A glutamine sits partway along one helix of the target, an ATPase from Prevotellaceae, with an asparagine a turn before it and a pair of glutamates a turn after. An antibody Fv lies across this helix and the nearby loops. All structures here are computed models, and all binding outcomes are predictions drawn from them.

Target sequence: MQIDLLIDRADDAVNVCEMKFYKAPYAVTKGYAQVQNSRLQALEEKNPAKTFLLTYVGNSELVSNEYSDIFRASVTLDDLFI

Starting Fv: VH: EVQLVESGGGLVQPKGSLKLSCAASGFYFDQVKMNWVRQAPGKGLEWVARITTKVNDYVTYYADSVKDRFTISRDDSQSMLYLQMNNLKTEDTAMYYCVRGYSAYWGQGTSVTVSS VL: DIQMTQSPASLSASVGETVTITCRASGNIGDSLAWFQQKQGKSPQLLVYNADTLLDGVPSRFSGSGSGTQYSLKINSLQPEDFGSYYCQHNSSTSLTFGGGTKLEIK

Computed backbone of the complex, before any changes:
């Protein structure tokens, strides 16, 4: 299940949260990275003074590969429900 | 804070070459398309070139006035944008600006003068 | 390619007056239009984006309007710090296109 969440921060940064709750570690593909980059560019076009940060929200480890750095932040489910 | 700092401008003779640089900080440079925009003395703004991101294969676009003479490139590991300018003409004389994405952030510019 | 026709090329006005600068696109640009202010010797600064959205920190006396091919920047109650040059800009998937500019001089 994938849940999109935007967190509009006071410092002009916006977390674009991608929620992934799989049992196995998640690996980013090139195709997924292209889709997310296009999405971030569209958001930036409509909000040119903001900085958008693709944020991983999950219960499994993010696999380190050549595309995994598209995620600039990670949060746990607990961090969302303090 | 977002910062863009251009360098490498100067005086050059016609048919000469020059390479401009732009040091970027305060944002994730590798996820943002970048532009060069120029302004001739006393004239308006003219877009020069654009480069996309790694995941979009660094596709480039050029204004007709500079096509085949100028090359835009980037180094994401150093957060640097470049403009290689070859076969320079007097009409290339301008202030050159580094511009993030859709123009919310501009550098202060670097001056290029092409004169005999 | 889209061309932007900006008018007037120059404008003189007194402090306290209201001025309007217009920009006409050669085709529908879907409100992908921005307005910039450039003071002498400085880089351009964004005022308005998406045709009508004011950047945070820009005085409310500035406003953008328009749709389709016709767009305007209005400055109510002109202040001494408003003199300079103004540019409209369209962003496309491949390039940026600027209007020819308007030089605003205070009488």

Numbering is sequential along each chain. Binder residues are labelled heavy-chain or light-chain; the others belong to the target. The starting Fv is the first lead.

## Round 1: Light-chain CDR2

Light-chain L55F enlarges a leucine that only grazes target Ala49. The variant is predicted to bind on par with the current lead, so the swap is dropped. The ring rests on Pro48, but heavy-chain Arg100 and Tyr105 lose backbone hydrogen bonds to the target, perhaps cancelling the gain.

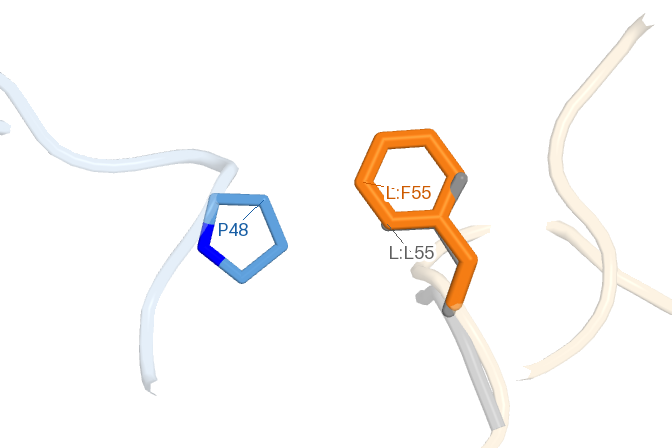
Light-chain L55F near target Pro48, with the old side chain gray (overlaid on the new pose), the new one orange and the target blue. These views use one predicted model apiece and draw its polar contacts as dashes; the text follows the consensus of the predictions, so the two can differ.

## Round 2: Across the heavy-chain loops

Heavy-chain Q31L/K33W/V55A/Y102F replaces a glutamine hydrogen-bonded to target Asn37, Phe52 and Arg72, a lysine bonded to Gln41, a valine against Ala33, Gln34 and Asn37, and a tyrosine on Glu44 and Glu45. The prediction is better binding, and this becomes the current lead.

Heavy-chain Leu31 lies against Arg72, Trp33 covers Gln41 and hydrogen-bonds to Asn37, Ala55 stays on the helix, and Phe102 extends to Gln41. Broader nonpolar contact may help, though this round cannot apportion credit.

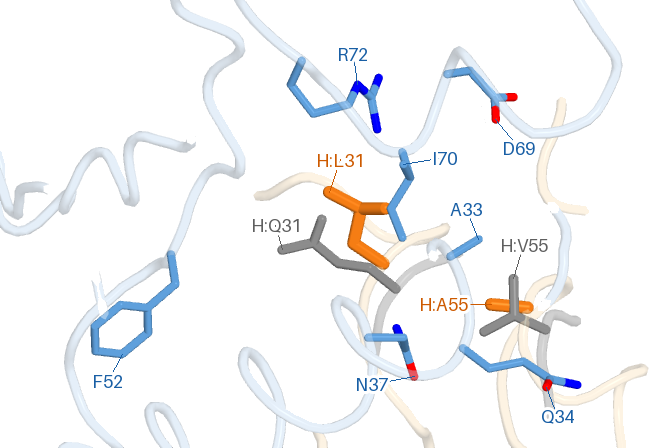
Heavy-chain Q31L/V55A with target Ala33, Gln34, Asn37 and Arg72.

## Round 3: Heavy-chain position 33

Heavy-chain W33K returns lysine in place of the tryptophan touching target Asn37 and Gln41. Were the current lead to take it on, binding would be expected to weaken. Lysine still meets Gln41 but loses the Asn37 bond, suggesting that the indole's flat face and hydrogen-bond donor both suit this spot.

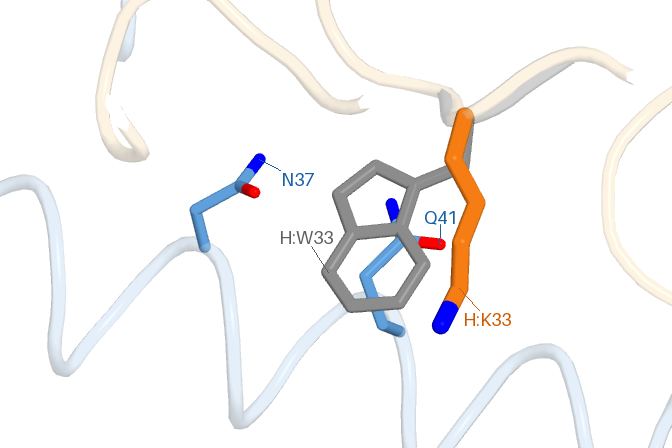
Heavy-chain W33K with target Asn37 and Gln41.

## Round 4: Both chains along the helix

Heavy-chain G101R joins light-chain D31L/Y49W/N91D. The glycine and asparagine brush target Glu44 and Glu45 respectively, the aspartate pairs with Lys46, and the tyrosine rests on Lys46 and Pro48. Predicted binding is looser than the current lead's.

Heavy-chain Arg101 bonds to Gln41 and light-chain Trp49 to the Lys46 backbone, but the salt bridge goes, as does light-chain Asn50's hold on Lys46. A new carboxylate near Glu45 may also be unwelcome.

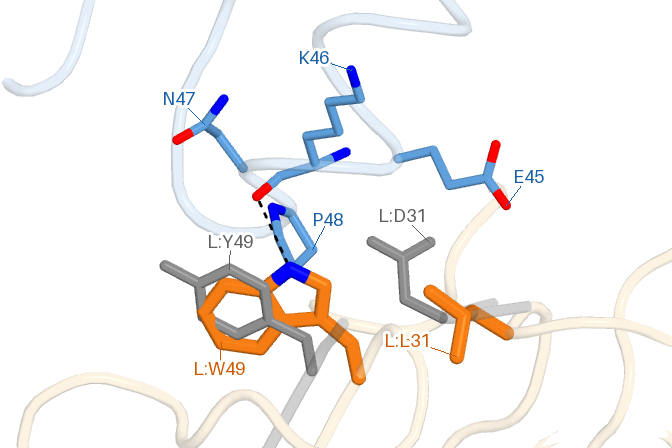
Light-chain Y49W/D31L with target Glu45, Lys46 and Pro48.

## Round 5: Heavy-chain position 28

Heavy-chain Y28I replaces a ring lying on target Leu53 and Arg72. The models rate the two as equivalent, and the current lead stays. Isoleucine keeps only the Leu53 contact, so the ring appears dispensable.

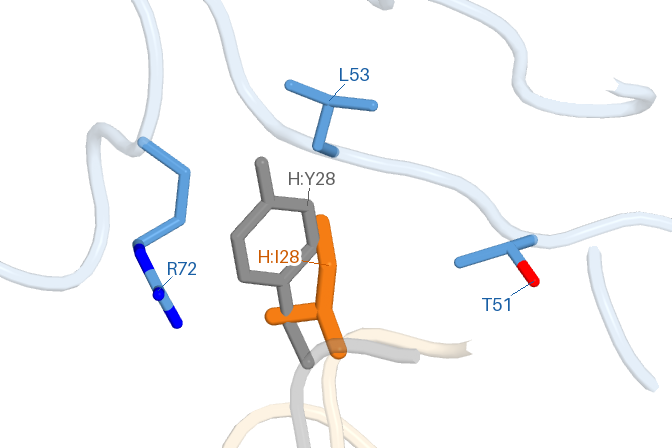
Heavy-chain Y28I with target Leu53 and Arg72.

## Round 6: Heavy-chain position 101

Heavy-chain G101Y adds a side chain where glycine hardly reaches target Glu44. The expected result is improved binding, and the swap enters the current lead. The tyrosine settles on Gln41, while heavy-chain Trp33 gains a backbone hydrogen bond to that residue. Covering the glutamine's flat amide plausibly outweighs the backbone bonds that heavy-chain Arg100 gives up.

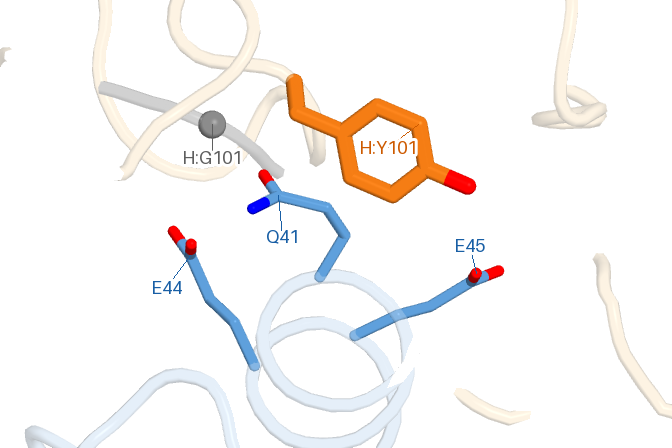
Heavy-chain G101Y with target Gln41, Glu44 and Glu45.

## Round 7: Around the glutamates

Heavy-chain V32Q/F102K comes with light-chain D31L/N91R. The valine skims target Gln41 and Glu44, the phenylalanine covers Glu45 and Pro48, the aspartate pairs with Lys46, and the asparagine bonds to Glu45. Modelled binding is far looser than the current lead's. No reliable pose emerges to explain why, but adding positive charges near the glutamates is evidently not enough.

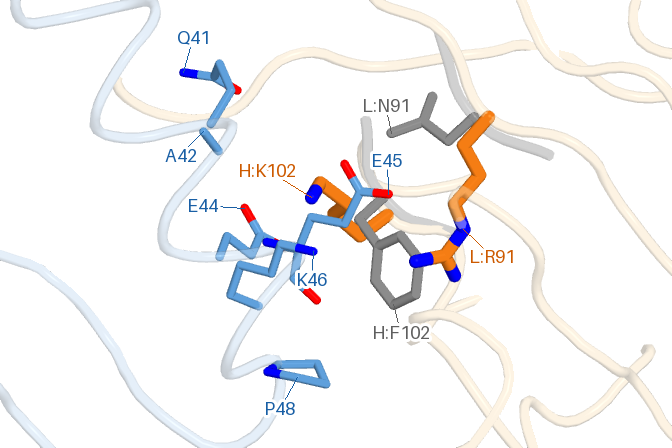
Heavy-chain F102K and light-chain N91R, laid onto the earlier pose, with target Glu44, Glu45 and Pro48.

## Round 8: Leucine at position 101

Heavy-chain Y101L replaces the ring on target Gln41. Against the current lead, it is predicted to be much worse. Leucine scarcely reaches Gln41, and heavy-chain Phe102 and Tyr105 lose contact with Pro48. The position seems to need the ring's reach and shape more than simple hydrophobicity.

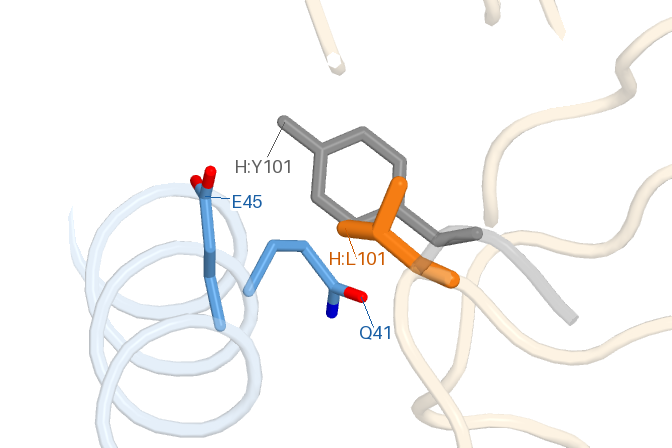
Heavy-chain Y101L with target Gln41 and Glu45.

## Round 9: The heavy-chain face

Heavy-chain W33A/T53R/D57S/F102G alters the tryptophan on target Asn37 and Gln41, a threonine bonded to Asn37, an aspartate paired with Lys30, and the ring on Glu45 and Pro48. Adopting these would bring a large predicted loss.

The pose shifts. Heavy-chain Arg53 bonds to Asn37 and forms a salt bridge with Glu44, but the other new residues make little or no contact. That bridge apparently cannot replace the lost rings and Lys30 pairing.

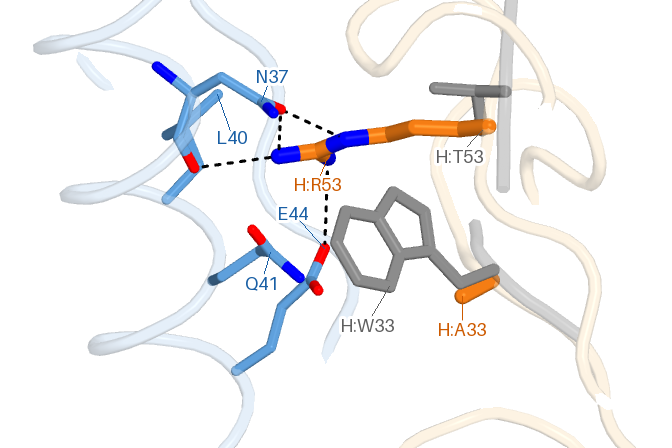
Heavy-chain T53R/W33A with target Asn37, Gln41 and Glu44, the old binder overlaid on the new pose.

## Round 10: Heavy-chain position 31

Heavy-chain L31V shortens a side chain nestled against target Ile70 and Arg72. The variant is predicted to bind more loosely than the current lead. Backbone bonds to Asn37 and Gln41 survive while the side-chain packing disappears, so valine is probably too short.

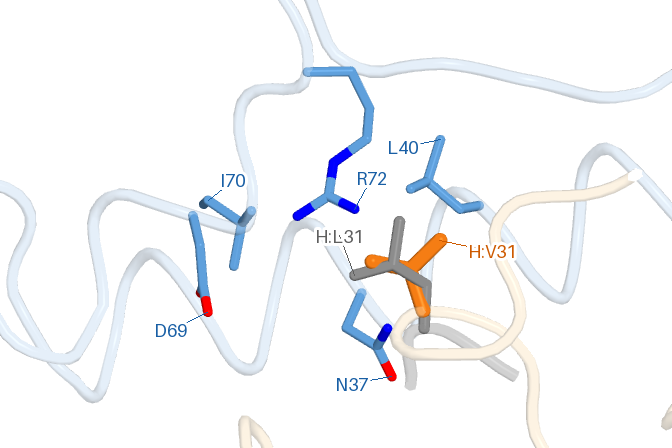
Heavy-chain L31V with target Asn37, Ile70 and Arg72.

## Round 11: The end of the helix

Heavy-chain R100M accompanies light-chain D31M/S32D/Y49H. These positions supply salt bridges to target Glu44 and Lys46, a hydrogen bond to Glu45, and packing on Pro48. The prediction is far worse than for the current lead, with no dependable pose. Removing the charge pairs and placing an acid beside Glu45 are plausible causes.

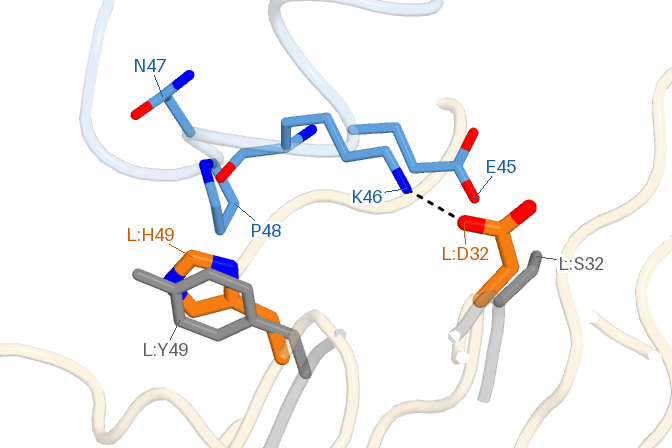
Light-chain Y49H/S32D with target Glu45, Lys46 and Pro48.

## Round 12: Revisiting starting residues

Heavy-chain W33K/A55V/Y101G restores starting residues where two rings meet target Gln41 and an alanine touches Ala33, Gln34 and Asn37. Light-chain S32N changes a serine bonded to Glu45. Binding would be expected to fall sharply.

Heavy-chain Val55 and light-chain Asn32 preserve their predecessors' contacts, but Gln41 is left largely uncovered. Rounds 3 and 6 point to that as the likely cause.

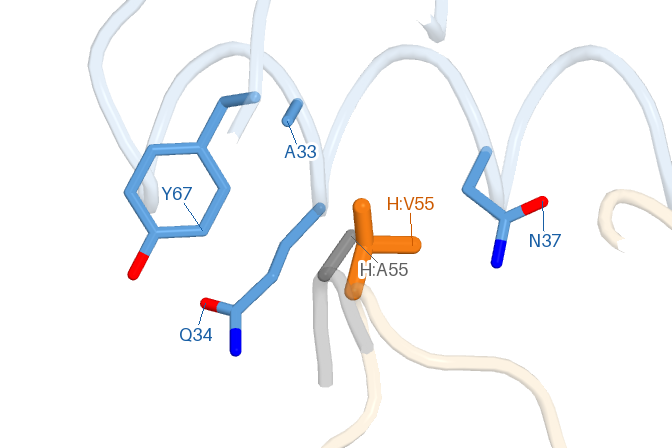
Heavy-chain A55V with target Ala33, Gln34 and Asn37.

## Round 13: Smaller side chains

Heavy-chain N56G/R100Q/F102L joins light-chain D31G. The asparagine skims the target helix near Asn37, the arginine and aspartate pair with Glu44 and Lys46, and the phenylalanine covers Glu45 and Pro48. Computed binding is much looser than the current lead's. The model finds no trustworthy placement, though the same salt-bridging residues are removed as in round 11.

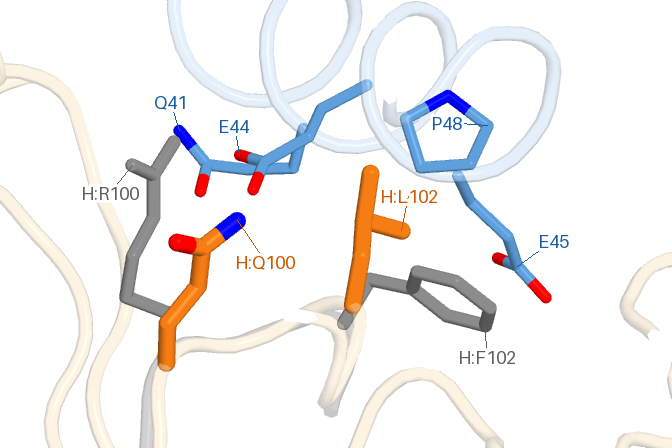
Heavy-chain F102L/R100Q, laid onto the earlier pose, with target Glu44, Glu45 and Pro48.

## Round 14: Heavy-chain CDR1 and light-chain CDR3

Heavy-chain Y28V/D30Y/V32T comes with light-chain N91T. The tyrosine lies on target Leu53 and Arg72, the aspartate pairs with Arg72 but sits near the like-charged Asp69, the valine skims Gln41 and Glu44, and the asparagine bonds to Glu45. The set is predicted to bind better and becomes the current lead.

Heavy-chain Tyr30 hydrogen-bonds to Arg72 and the Asp69 backbone, and Val28 touches Arg72. Both threonines make only glancing contact, while heavy-chain Arg100 and Phe102 close in on Glu44. Relief of charge repulsion is a reasonable explanation, although no swap is isolated.

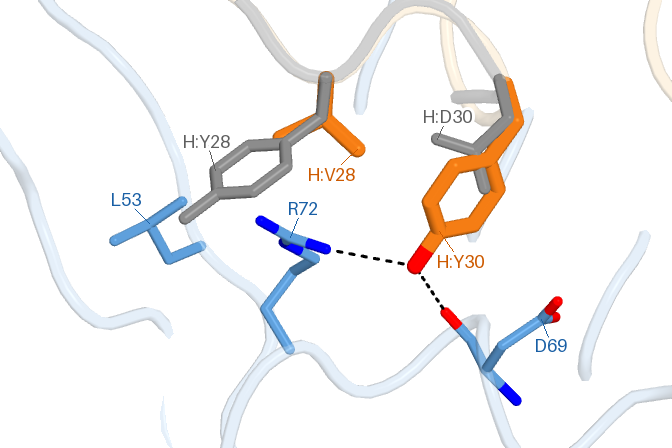
Heavy-chain D30Y/Y28V with target Leu53, Asp69 and Arg72.

## Round 15: The central rings

Heavy-chain W33A/N56P/Y101G/F102G changes three rings spanning target Asn37 to Pro48, plus an asparagine at the helix's edge. Taking this on would mean a steep predicted loss. No convincing pose remains, consistent with the rings carrying much of the interface.

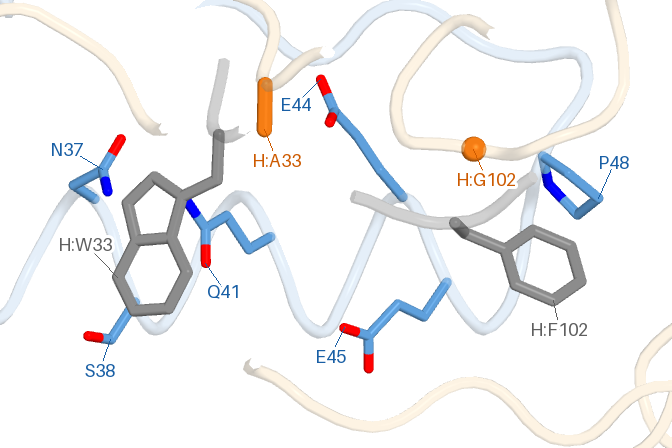
Heavy-chain F102G/W33A with target Asn37, Gln41, Glu44 and Pro48.

## Round 16: Around the target proline

Heavy-chain T32Y/Y105V joins light-chain Y49N/N50Q. The threonine grazes target Gln41 and Glu44, both tyrosines contact Pro48, and the light-chain pair holds Lys46. Binding is expected to be far looser than the current lead's. Without a credible pose, lost packing and crowding by the new tyrosine remain guesses.

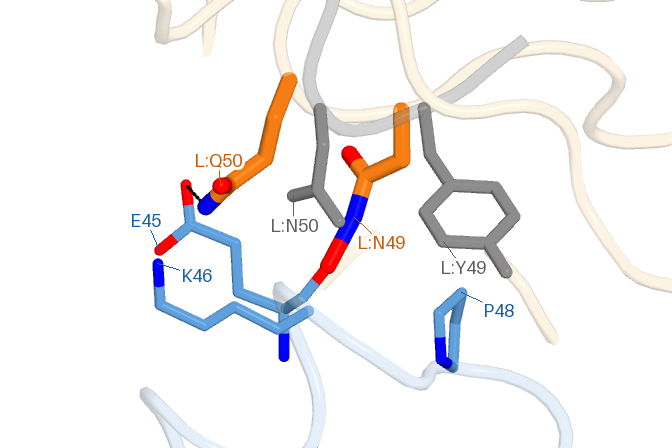
Light-chain Y49N/N50Q with target Lys46 and Pro48.

## Round 17: Moving aromatic bulk

Heavy-chain V28L/T32F/W33I/Y101G alters the valine on target Arg72, the threonine near Glu44, and both rings on Gln41. The prediction is much worse than for the current lead, and the pose is uncertain. A phenylalanine next door apparently cannot stand in for those rings.

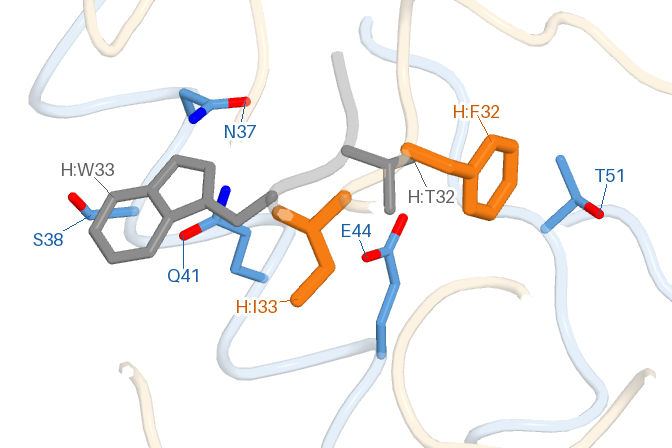
Heavy-chain W33I/T32F with target Asn37, Gln41 and Glu44.

## Round 18: Light-chain position 32

Light-chain S32Y replaces the serine hydrogen-bonded to target Glu45. Were the current lead to adopt it, modelled binding would weaken. The ring lies against Glu45 and Lys46, but the hydrogen bond goes and heavy-chain Phe102 loses Glu44, suggesting that bulk here disturbs the neighboring fit.

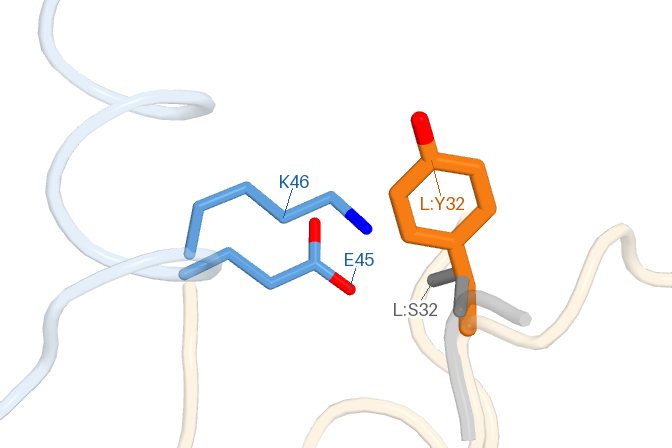
Light-chain S32Y with target Glu45 and Lys46.

## What the target wants

The best design is the round 14 lead, which also carries the swaps from rounds 2 and 6. It is predicted to bind far better than the start, with a confidently modelled interface.

Final Fv: VH: EVQLVESGGGLVQPKGSLKLSCAASGFVFYLTWMNWVRQAPGKGLEWVARITTKANDYVTYYADSVKDRFTISRDDSQSMLYLQMNNLKTEDTAMYYCVRYFSAYWGQGTSVTVSS VL: DIQMTQSPASLSASVGETVTITCRASGNIGDSLAWFQQKQGKSPQLLVYNADTLLDGVPSRFSGSGSGTQYSLKINSLQPEDFGSYYCQHTSSTSLTFGGGTKLEIK

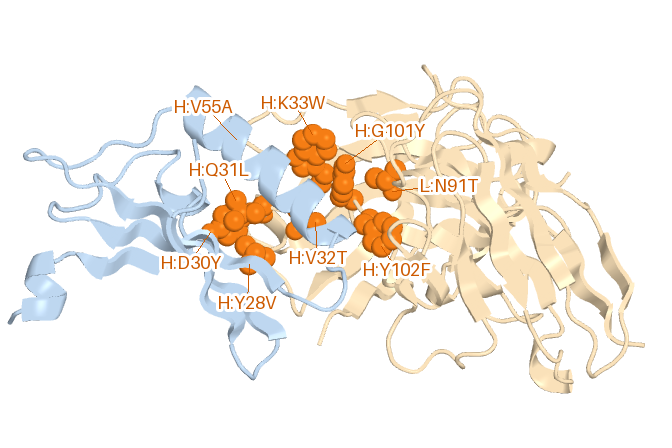
The final complex, with the target pale blue, the binder pale orange and side chains changed from the start as orange spheres.

The predictions favor aromatic cover for target Gln41, from heavy-chain Trp33, which also bonds to Asn37, and heavy-chain Tyr101. They also favor a side chain long enough to reach Ile70 and Arg72, as heavy-chain Leu31 does, and a small hydrogen-bonding partner for Glu45, such as light-chain Ser32.

Other preferences rest on grouped swaps and are less certain: heavy-chain Phe102 across Glu44, Glu45 and Pro48, neutral heavy-chain Tyr30 between Asp69 and Arg72, and light-chain Tyr49 and Asn50 at Lys46. The favored design also retains salt bridges from heavy-chain Arg100 to Glu44, Asp57 to Lys30, and Lys54 to Asp69.

The models argue against stripping the central rings, trading them for charges, shortening heavy-chain Leu31 or putting a bulky ring at light-chain position 32. More tentatively, they discourage acidic side chains beside Glu45 or Asp69.